# Reading the Nanobody Interface on PqqD

The target is pyrroloquinoline quinone biosynthesis peptide chaperone PqqD, from Pseudomonadota, and the binder is a nanobody.

Target sequence: MDNESSAPDQPTLHRAFHVNSHYRLQWEEAQQCHVLLYPEGMVRLSATATEILQRCLEPVTLSALVTRLCAAFADAPADVIAQDVEEFVADALQQGWLVDAG

Starting nanobody sequence: QVQLVESGGGLVQAGGSLRLSCAASGRTSSIHTMAWFRQAPGKEREFVAAVDRLRITNYADSVKGRFTISRDNAKNTVFLQMNSLKPEDTAVYYCAATDSLVTNPRGEEDYYWGQGTQVTVSS

Backbone model:
Amino acid sequence: MDNESSAPDQPTLHRAFHVNSHYRLQWEEAQQCHVLLYPEGMVRLSATATEILQRCLEPVTLSALVTRLCAAFADAPADVIAQDVEEFVADALQQGWLVDAG
Amino acid sequence: QVQLVESGGGLVQAGGSLRLSCAASGRTSSIHTMAWFRQAPGKEREFVAAVDRLRITNYADSVKGRFTISRDNAKNTVFLQMNSLKPEDTAVYYCAATDSLVTNPRGEEDYYWGQGTQVTVSS
């Protein structure tokens, strides 16, 4: 019995997701960066993580998110943006920072 | 790992300009952010500027408007154009890089470090 080839566990282009309401995305003056704030602490974010998460406050698909970031950051190669976004979103879903909208 | 080599430091009169370069080698495909820090004699190392793969930049308040960071992803090289230099900018400048998408570029955690290049600004 073959284990039908499992695709790597990654978001589909049609699944929508958004920032988990357990967290608040906000600027933290003392840290001079954006954070994901939760009751027990905070996650300090890079500029790239911030730009991705800011576009996930409303439900969004991976495809739409990549398209929007490519439009906003035209000076960066599109394949670099897609790679960074895909990697971050997969991690964020696993960590619970992002959740499926449906 | 990642190795970082800085160049372009030197002696310059106040009001002058210098351009620093830093080339990365090794496992460079995982680098997300490249940055410059500096350390003056007797002081703590401080953040100067950072640029990520999307070319988003971040600057310390003390250098905004005078310094410009830029990056050539194909060559894994970061540059710091320093204009309107002041004696207070005298320091060893360190190139830094991280493979983390989450790490705040202003902190020093998870960075690979270069050996540093001396910048001396005379009055």
């Amino acid at each position: 019995m073959d284990n039908e080839s499992s695709a790597p566990d990654q978001p589909t282009l049609h699944r929508a997701f958004h920032v988990n309401s357990h967290y608040r995305l906000q600027w933290e003056e003392a840290q001079q960066c954006h954070v994901l704030l939760y009751p027990e602490g905070m996650v300090r974010l890079s500029a790239t993580a911030t730009e991705i998460l800011q576009r996930c406050l409303e439900p969004v698909t991976l495809s739409a998110l990549v398209t929007r970031l490519c439009a906003a950051f035209a000076d960066a190669p599109a394949d670099v943006i897609a790679q960074d976004v895909e990697e971050f979103v997969a991690d964020a879903l696993q960590q619970g920072w992002l959740v499926d909208a449906g | 790992q990642v190795q970082l080599v800085e160049s372009g430091g030197g002696l310059v009169q106040a009001g002058g300009s210098l351009r620093l370069s830093c080339a990365a080698s090794g496992r460079t495909s995982s680098i997300h952010t490249m940055a410059w820090f500096r350390q003056a004699p007797g002081k703590e190392r401080e953040f100067v500027a950072a640029v990520d793969r999307l070319r988003i930049t971040n600057y310390a308040d003390s250098v905004k408007g005078r310094f410009t960071i830029s990056r050539d992803n194909a060559k894994n090289t970061v540059f710091l154009q320093m204009n309107s230099l002041k004696p207070e900018d005298t320091a060893v400048y360190y190139c830094a890089a991280t493979d983390s998408l989450v790490t705040n570029p202003r902190g020093e955690e998870d960075y690979y470090w270069g050996q540093g290049t001396q910048v001396t600004v005379s009055s």

Every structure here is computed, not measured, and each change in binding reflects how a structure prediction model rates that variant's interface. Residues are numbered sequentially along each chain.

## Thr48, Ser46 and the Acidic Helix

Problem: The working design is, for now, the starting nanobody. One variant makes two swaps, D52F in CDR2 and V102T in CDR3. What happens to binding?

Solution: D52F with V102T is predicted to bind much more weakly, so the working design stays as it is. There, the binder's Asp52 hydrogen-bonds the target's Thr48, both side chain and backbone. Val102 sits against the target's Phe88 and Trp97 and pairs backbone to backbone with Ser46. The model cannot place either new side chain reliably. A likely reason is that Phe cannot replace Asp's hydrogen bonds, though the swaps are not separated.

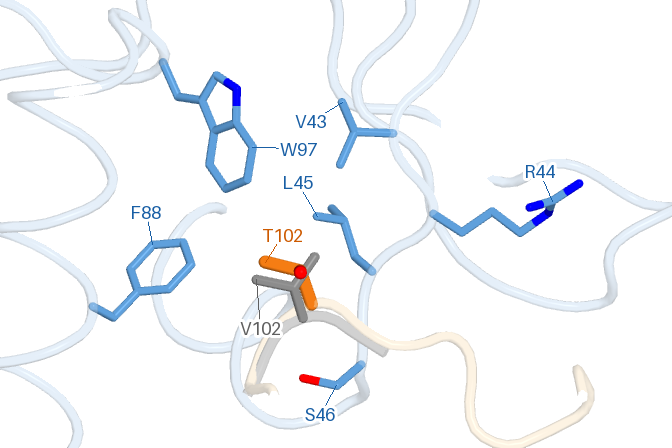
Close-up of V102T, with the old side chain gray, the new one orange and target residues blue, including Ser46, Phe88 and Trp97. Only one of the repeated predictions is pictured each time, with dashes for its possible hydrogen bonds; the text follows the consensus of the predictions, so the two can differ.

Problem: The next variant pairs H32K in CDR1 with T103V in CDR3. Does the interface gain or lose?

Solution: H32K and T103V together are expected to enhance affinity by a large margin, and both are carried forward. The binder's His32 only grazes the target's Asp84 and Glu87, whereas Lys32 forms salt bridges with both. Position 103 changes less: Thr makes slight contact with the target's Ser46, and Val touches Arg44 as well. Lysine's positive charge plausibly suits this acidic spot, but the pair shares the credit.

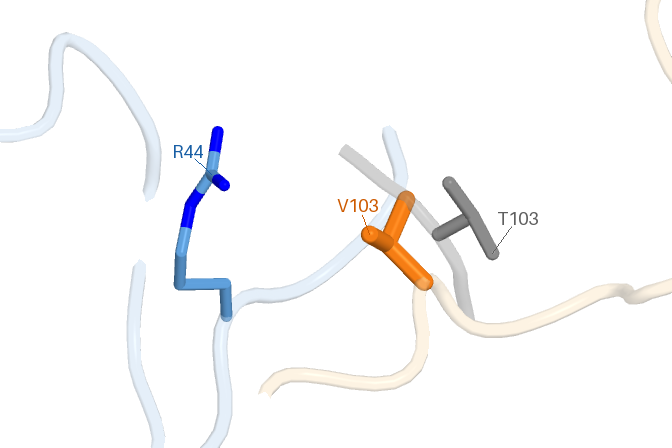
Close-up of T103V near the target's Arg44.

Problem: Now N58H, at the edge of CDR2, is combined with G107R in CDR3. How does this variant compare with the working design?

Solution: N58H plus G107R is predicted to bind more weakly, and neither swap is kept. The binder's Asn58 has only a slight touch on the target's Ala47, and His58 holds no lasting contact. Position 107 has none before or after. So little changes at these two sites that the contacts do not explain the drop.

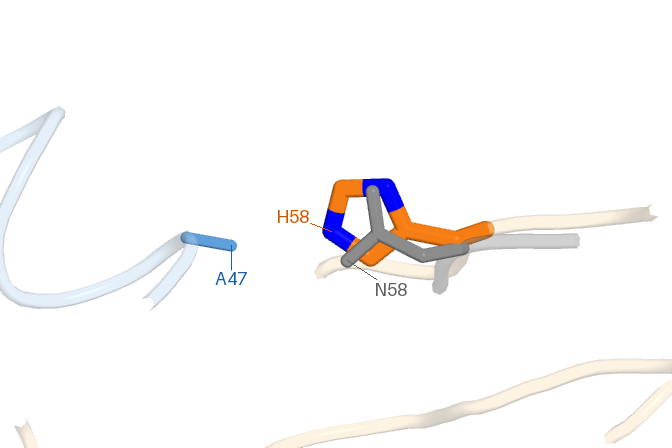
Close-up of N58H beside the target's Ala47.

## The Phe73 Patch and the Trp97 Side

Problem: Two leucines change at once: L54Y in CDR2 and L101K in CDR3. What does the model make of it?

Solution: L54Y with L101K is expected to reduce affinity sharply, so both leucines remain. The binder's Leu54 lies against the target's Thr48, Phe73 and Ile81. Leu101 reaches Thr48, Asp84, Glu87 and Phe88, and its backbone hydrogen-bonds Ser46. Neither replacement is placed with confidence. Perhaps the bulkier Tyr and the charged Lys fit these largely nonpolar contacts poorly, but their effects cannot be told apart.

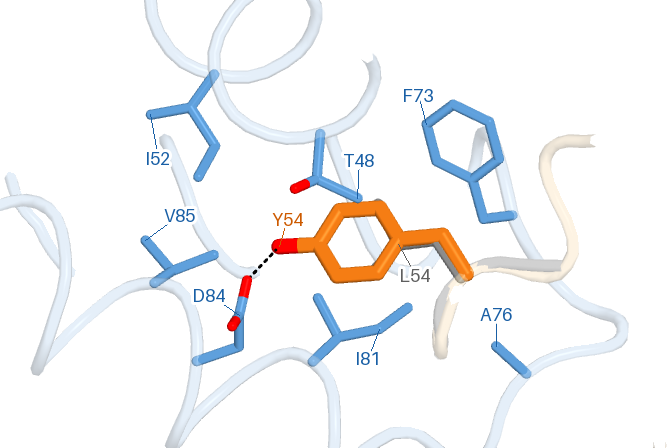
Close-up of L54Y, with target residues including Thr48, Phe73 and Ile81.

Problem: D52F is tried again, this time beside V102I. Does a different partner change the result?

Solution: With V102I, D52F is still predicted to bind more weakly than the working design, which is unchanged. Phe52 rests against the target's Ser46 and Ala47, but Asp52's hydrogen bond to Thr48 is gone. Ile102 keeps the contacts with Phe88 and Trp97 and adds a backbone pairing with Ser46. Elsewhere, the binder's Lys32 loses its salt bridge with Asp84. Losing polar and charged bonds may outweigh the new contacts.

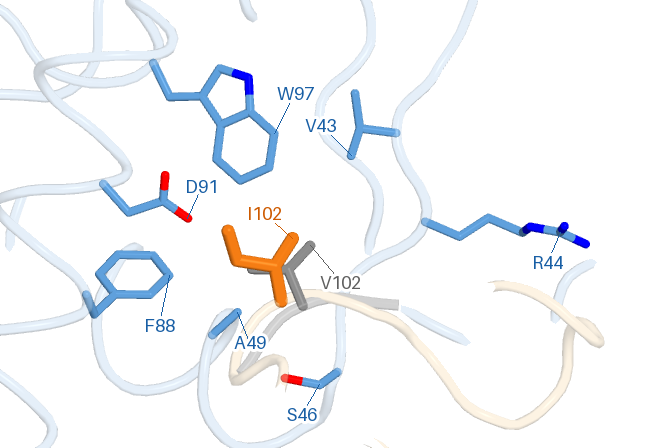
Close-up of V102I, with target residues including Ser46, Phe88 and Trp97.

Problem: Consider L54Q and I56M, both in CDR2. Is this pair an improvement?

Solution: L54Q with I56M is predicted to bind far more weakly, and is dropped. Gln54 gains hydrogen bonds to the target's Thr48 and Asp84 but gives up Phe73 and Ile81. Met56 keeps Glu51 and Phe73 and loses Ala47. The whole pose also shifts, bringing the binder's Asp61 close to the target's Glu29, a like charge. One plausible cost is the polar Gln replacing a nonpolar side chain at this patch.

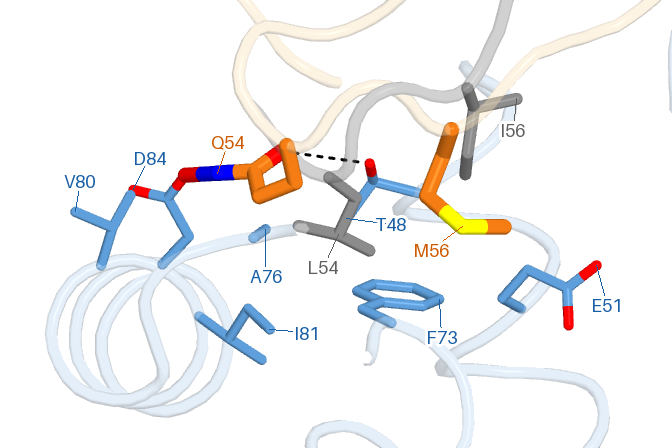
Close-up of L54Q and I56M, with target residues including Thr48, Glu51, Phe73 and Asp84.

Problem: One variant carries K32H in CDR1 and V102R in CDR3. Where does it land?

Solution: K32H plus V102R is expected to reduce affinity by a wide margin, so Lys32 and Val102 stay. His32 keeps a hydrogen bond to the target's Asp84, but the salt bridges with Asp84 and Glu87 disappear. Arg102 finds a salt bridge with Asp91 and still meets Trp97, yet loses Phe88. The lost charge pairing at 32 is one reasonable explanation; the change at 102 may matter as much.

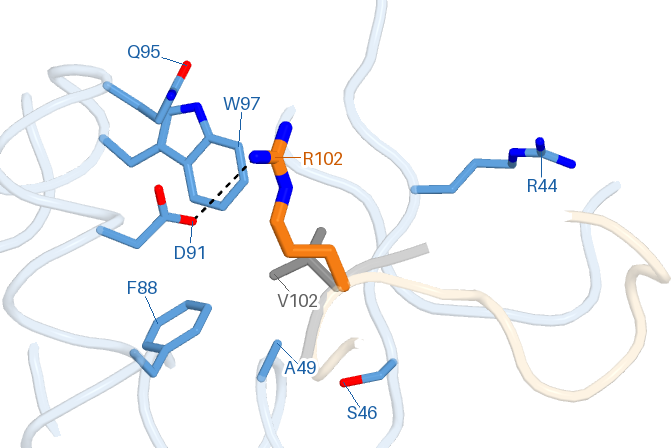
Close-up of V102R, with target residues including Phe88, Asp91 and Trp97.

## The CDR2 Edge and the Ala47 Pocket

Problem: N58H is now made on its own. What is its effect without G107R?

Solution: Alone, N58H is predicted to bind more weakly, and Asn58 is retained. His58 swaps a faint touch on the target's Ala47 for an equally faint one on Trp27. Other changes point both ways: the binder's Val103 gains a backbone pairing with Arg44 and Pro105 meets Met42 and Val43, while Arg55 loses Asp75. These contacts do not settle why the prediction falls.

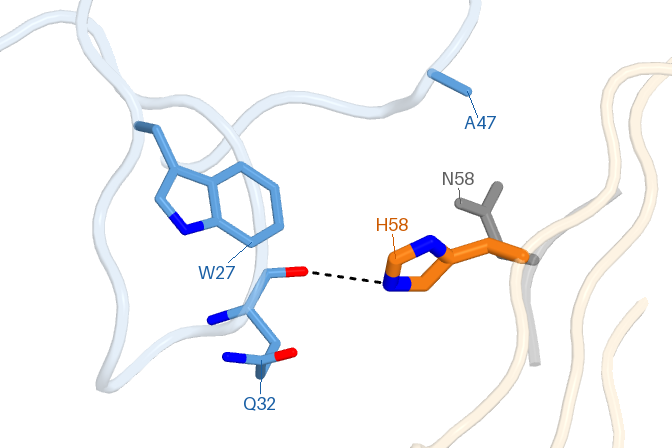
Close-up of N58H, with the target's Trp27, Gln32 and Ala47.

Problem: A single swap, I56T, sits in the middle of CDR2. Does it help or hurt?

Solution: I56T is predicted to bind more weakly, and with no second swap the loss belongs to this position. The binder's Ile56 nestles against the target's Ala47, Glu51 and Phe73; Thr56 retains only a slight touch on Phe73. A new backbone pairing between Val102 and Ser46 does not make up for it. The smaller, more polar Thr probably fills this space less well.

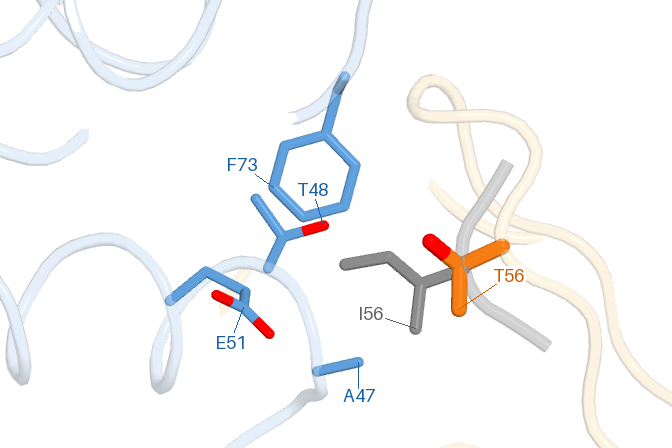
Close-up of I56T, with the target's Ala47, Thr48, Glu51 and Phe73.

Problem: Neighbors in CDR2 change together, D52F and R53Y. What follows?

Solution: D52F with R53Y is expected to weaken binding greatly, so the working design holds. Before the swaps, the binder's Asp52 hydrogen-bonds the target's Thr48, and Arg53 lies against Val80 and forms a salt bridge with Asp84. Neither aromatic replacement is confidently placed. Phe lacks the polar group that Asp uses and Tyr lacks Arg's charge, which may account for the drop.

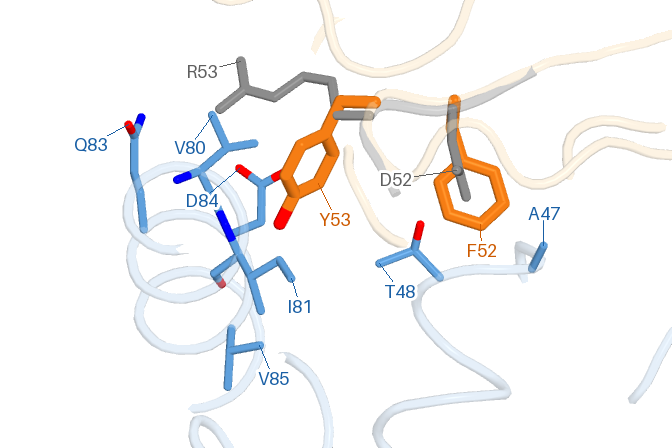
Close-up of R53Y and D52F, the variant laid onto the earlier design's pose, with target residues including Thr48, Val80 and Asp84.

Problem: Position 52 now receives a smaller nonpolar residue, D52V, along with V102Y in CDR3. Is the outcome different?

Solution: D52V plus V102Y is also predicted to bind much more weakly, and neither is carried forward. The starting contacts are Asp52's hydrogen bond to the target's Thr48 and Val102's packing against Phe88 and Trp97. The model gives no dependable position for either new side chain. Val, like Phe, cannot hydrogen-bond through its side chain, a plausible part of the loss.

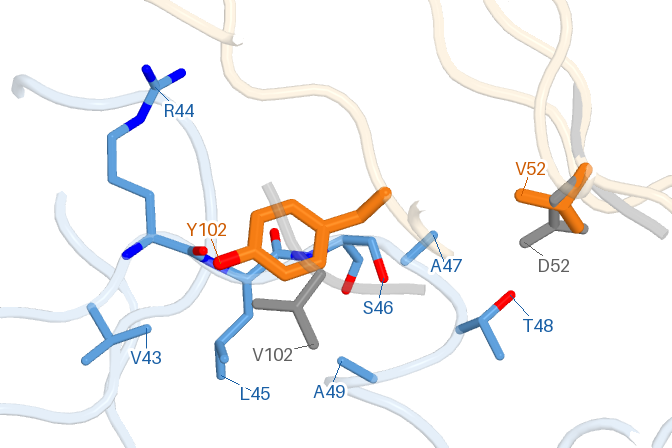
Close-up of V102Y and D52V, the variant laid onto the earlier design's pose, with target residues including Ser46, Ala47 and Thr48.

Problem: I56R in CDR2 is joined by R106Y in CDR3. How does the model judge it?

Solution: I56R with R106Y is expected to reduce affinity strongly, so Ile56 and Arg106 remain. On contacts alone this is surprising. Arg56 still meets the target's Ala47, Glu51 and Phe73 and adds a salt bridge with Glu51, while Tyr106 gains a slight touch on Gln32. The listed contacts do not explain the fall; a charge placed beside nonpolar Phe73 might carry a hidden cost.

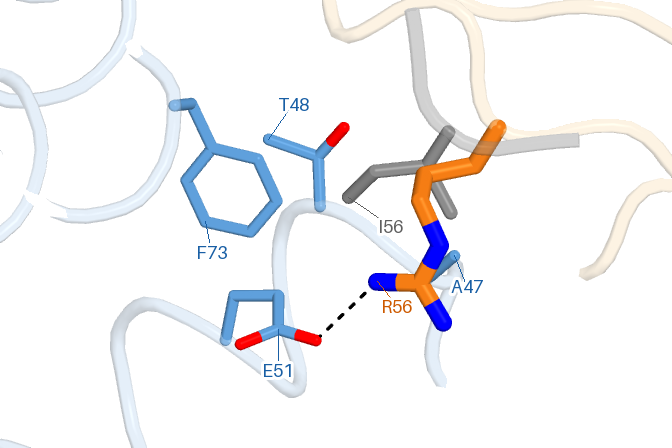
Close-up of I56R, with the target's Ala47, Thr48, Glu51 and Phe73.

## Facing Asp84, and the Edges Around It

Problem: T33I in CDR1 is combined with R53N in CDR2. What becomes of the interface?

Solution: T33I and R53N together are predicted to bind more tightly, and both enter the working design. Asn53 gives up Arg's salt bridge with the target's Asp84 but hydrogen-bonds it instead, and still lies against Val80. Ile33 gains a slight touch on Ser46. Elsewhere, the binder's Leu54 reaches Glu51 and Leu101 pairs with Ser46 through the backbone. The smaller Asn may simply fit better here, though the gain cannot be assigned to either swap.

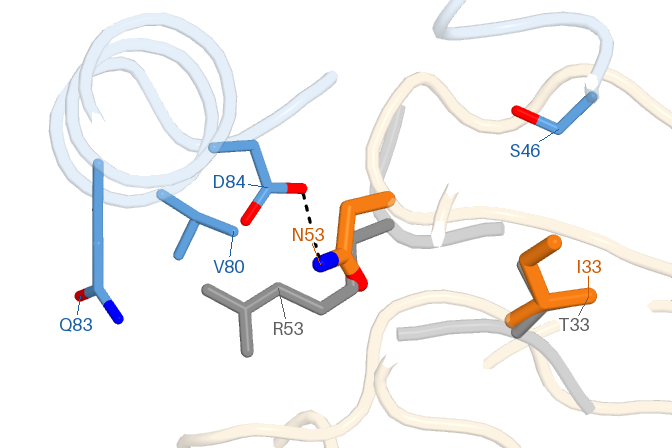
Close-up of R53N and T33I, with the target's Ser46, Val80, Gln83 and Asp84.

Problem: Next come N58L in CDR2 and N104Y in CDR3. Do they add anything?

Solution: N58L with N104Y is predicted to bind more weakly, so both asparagines stay. Tyr104 keeps the hydrogen bond to the backbone of the target's Gln31 and the contact with Cys33, and adds Arg44. Leu58, like Asn58, has no lasting contact. The losses lie elsewhere: the binder's Arg55 drops a hydrogen bond to the backbone of Asp75, and Leu101 its backbone pairing with Ser46. These may contribute, but why they occur is unclear.

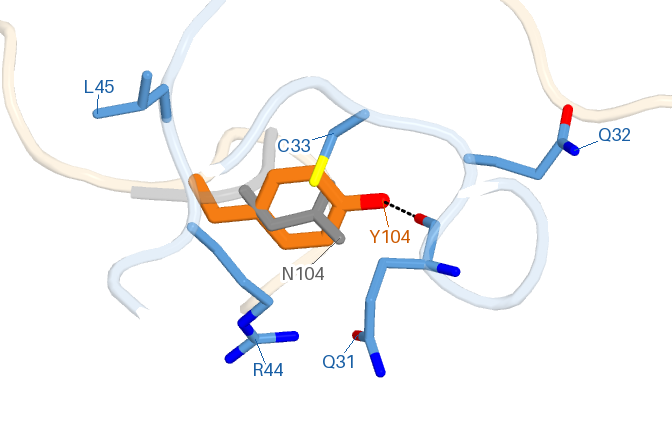
Close-up of N104Y, with target residues including Gln31, Cys33 and Arg44.

Problem: N58H returns as a single swap, on a working design that now has Ile33 and Asn53. What is its effect in this setting?

Solution: Here N58H is predicted to bind more tightly, and His58 is carried forward. It makes a slight contact with the target's Ala47, where Asn58 has none, and the binder's Val103 gains a backbone pairing with Arg44. That same pairing appeared when N58H alone was predicted to weaken binding, so it cannot be the whole story. The effect evidently depends on the surrounding residues.

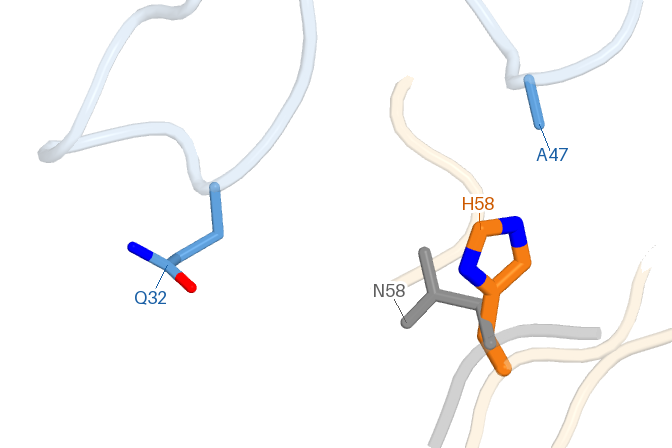
Close-up of N58H, with the target's Gln32 and Ala47.

Problem: N53R restores arginine in CDR2, while V102S alters CDR3. Which way does binding move?

Solution: N53R plus V102S is expected to reduce affinity greatly, and the working design is unchanged. Arg53 regains its salt bridge with the target's Asp84 and still touches Val80. Ser102 keeps Trp97 but loses Val43, and backbone pairings from the binder's Leu101 to Ser46 and Val103 to Arg44 vanish. The smaller, polar Ser may suit this nonpolar contact poorly, although N53R could share the blame.

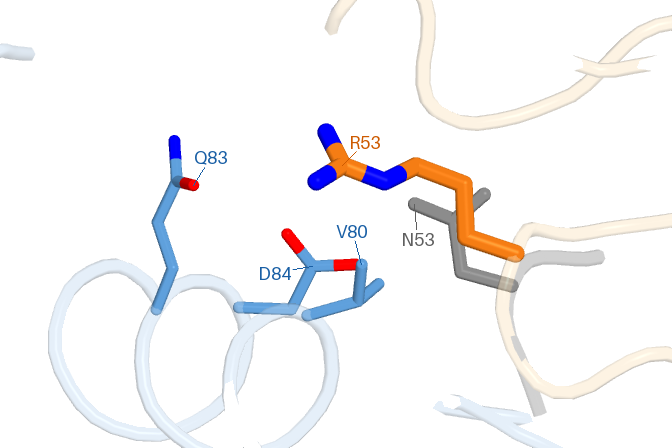
Close-up of N53R, with the target's Val80, Gln83 and Asp84.

Problem: K32Y in CDR1 is paired with H58N, which puts asparagine back in CDR2. What does the model predict?

Solution: K32Y with H58N is predicted to bind much more weakly, so Lys32 and His58 are kept. Tyr32 still lies against the target's Asp84 and hydrogen-bonds Glu87, but both salt bridges are lost. Asn58 loses the slight touch on Ala47. Replacing a positive charge with a neutral ring at an acidic site is a plausible cause, with H58N a possible contributor.

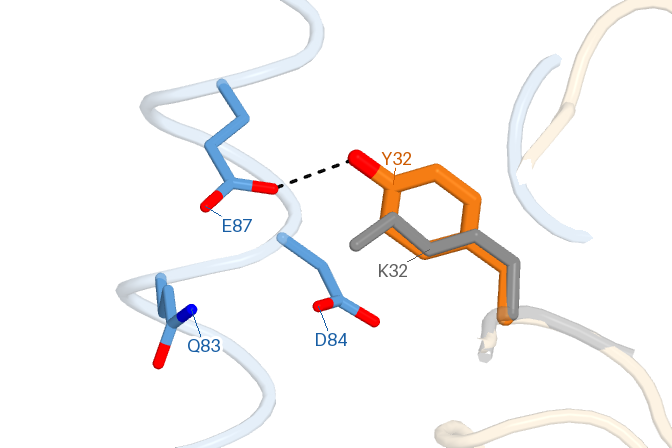
Close-up of K32Y, with the target's Gln83, Asp84 and Glu87.

## The Assembled Interface

The best design overall is the starting nanobody with H32K, T103V, T33I, R53N and N58H. It is predicted to bind far more tightly than the start.

Best design sequence: QVQLVESGGGLVQAGGSLRLSCAASGRTSSIKIMAWFRQAPGKEREFVAAVDNLRITHYADSVKGRFTISRDNAKNTVFLQMNSLKPEDTAVYYCAATDSLVVNPRGEEDYYWGQGTQVTVSS

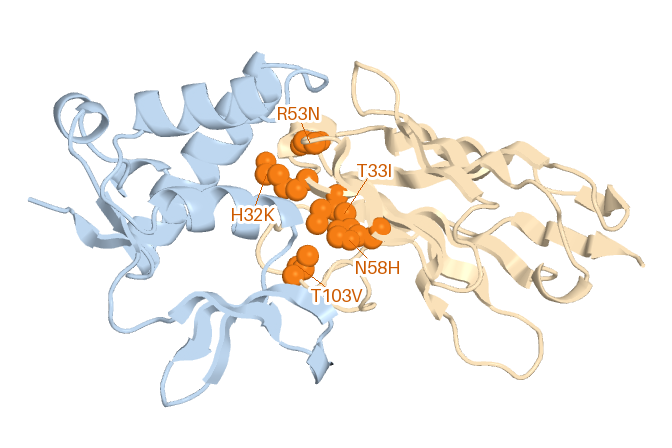
The whole complex, with the target pale blue, the binder pale orange and the side chains that differ from the start shown as orange spheres.

## What This Target Wants from a Binder

The predictions favor a positive charge at position 32, facing the target's Asp84 and Glu87. His and Tyr there belong to weaker variants, though always alongside another swap. At 53, a compact polar Asn that hydrogen-bonds Asp84 appears to be enough; a salt bridge is not clearly needed. At 52, keep Asp for its hydrogen bond to Thr48, since every variant with Phe or Val there is predicted to be weaker.

Nonpolar side chains suit the middle of the interface. Ile56, against Ala47 and Phe73, has the clearest support, because I56T was tested alone. Leu54, Leu101 and Val102 look similarly valuable, but their evidence comes only from paired swaps. Avoid introducing polar or charged groups at these positions, even where they offer a new bond to the target. Extra size is doubtful too: Tyr at 54 or 102 appears only in much weaker variants.

Val103 and Ile33 each arrived in a favorable pair, so their own contributions are unproven. Asn104, bonded to the backbone of Gln31, is best left alone, with some doubt. Position 58 calls for retesting as the design changes, since the same His was unfavorable in one setting and favorable in another.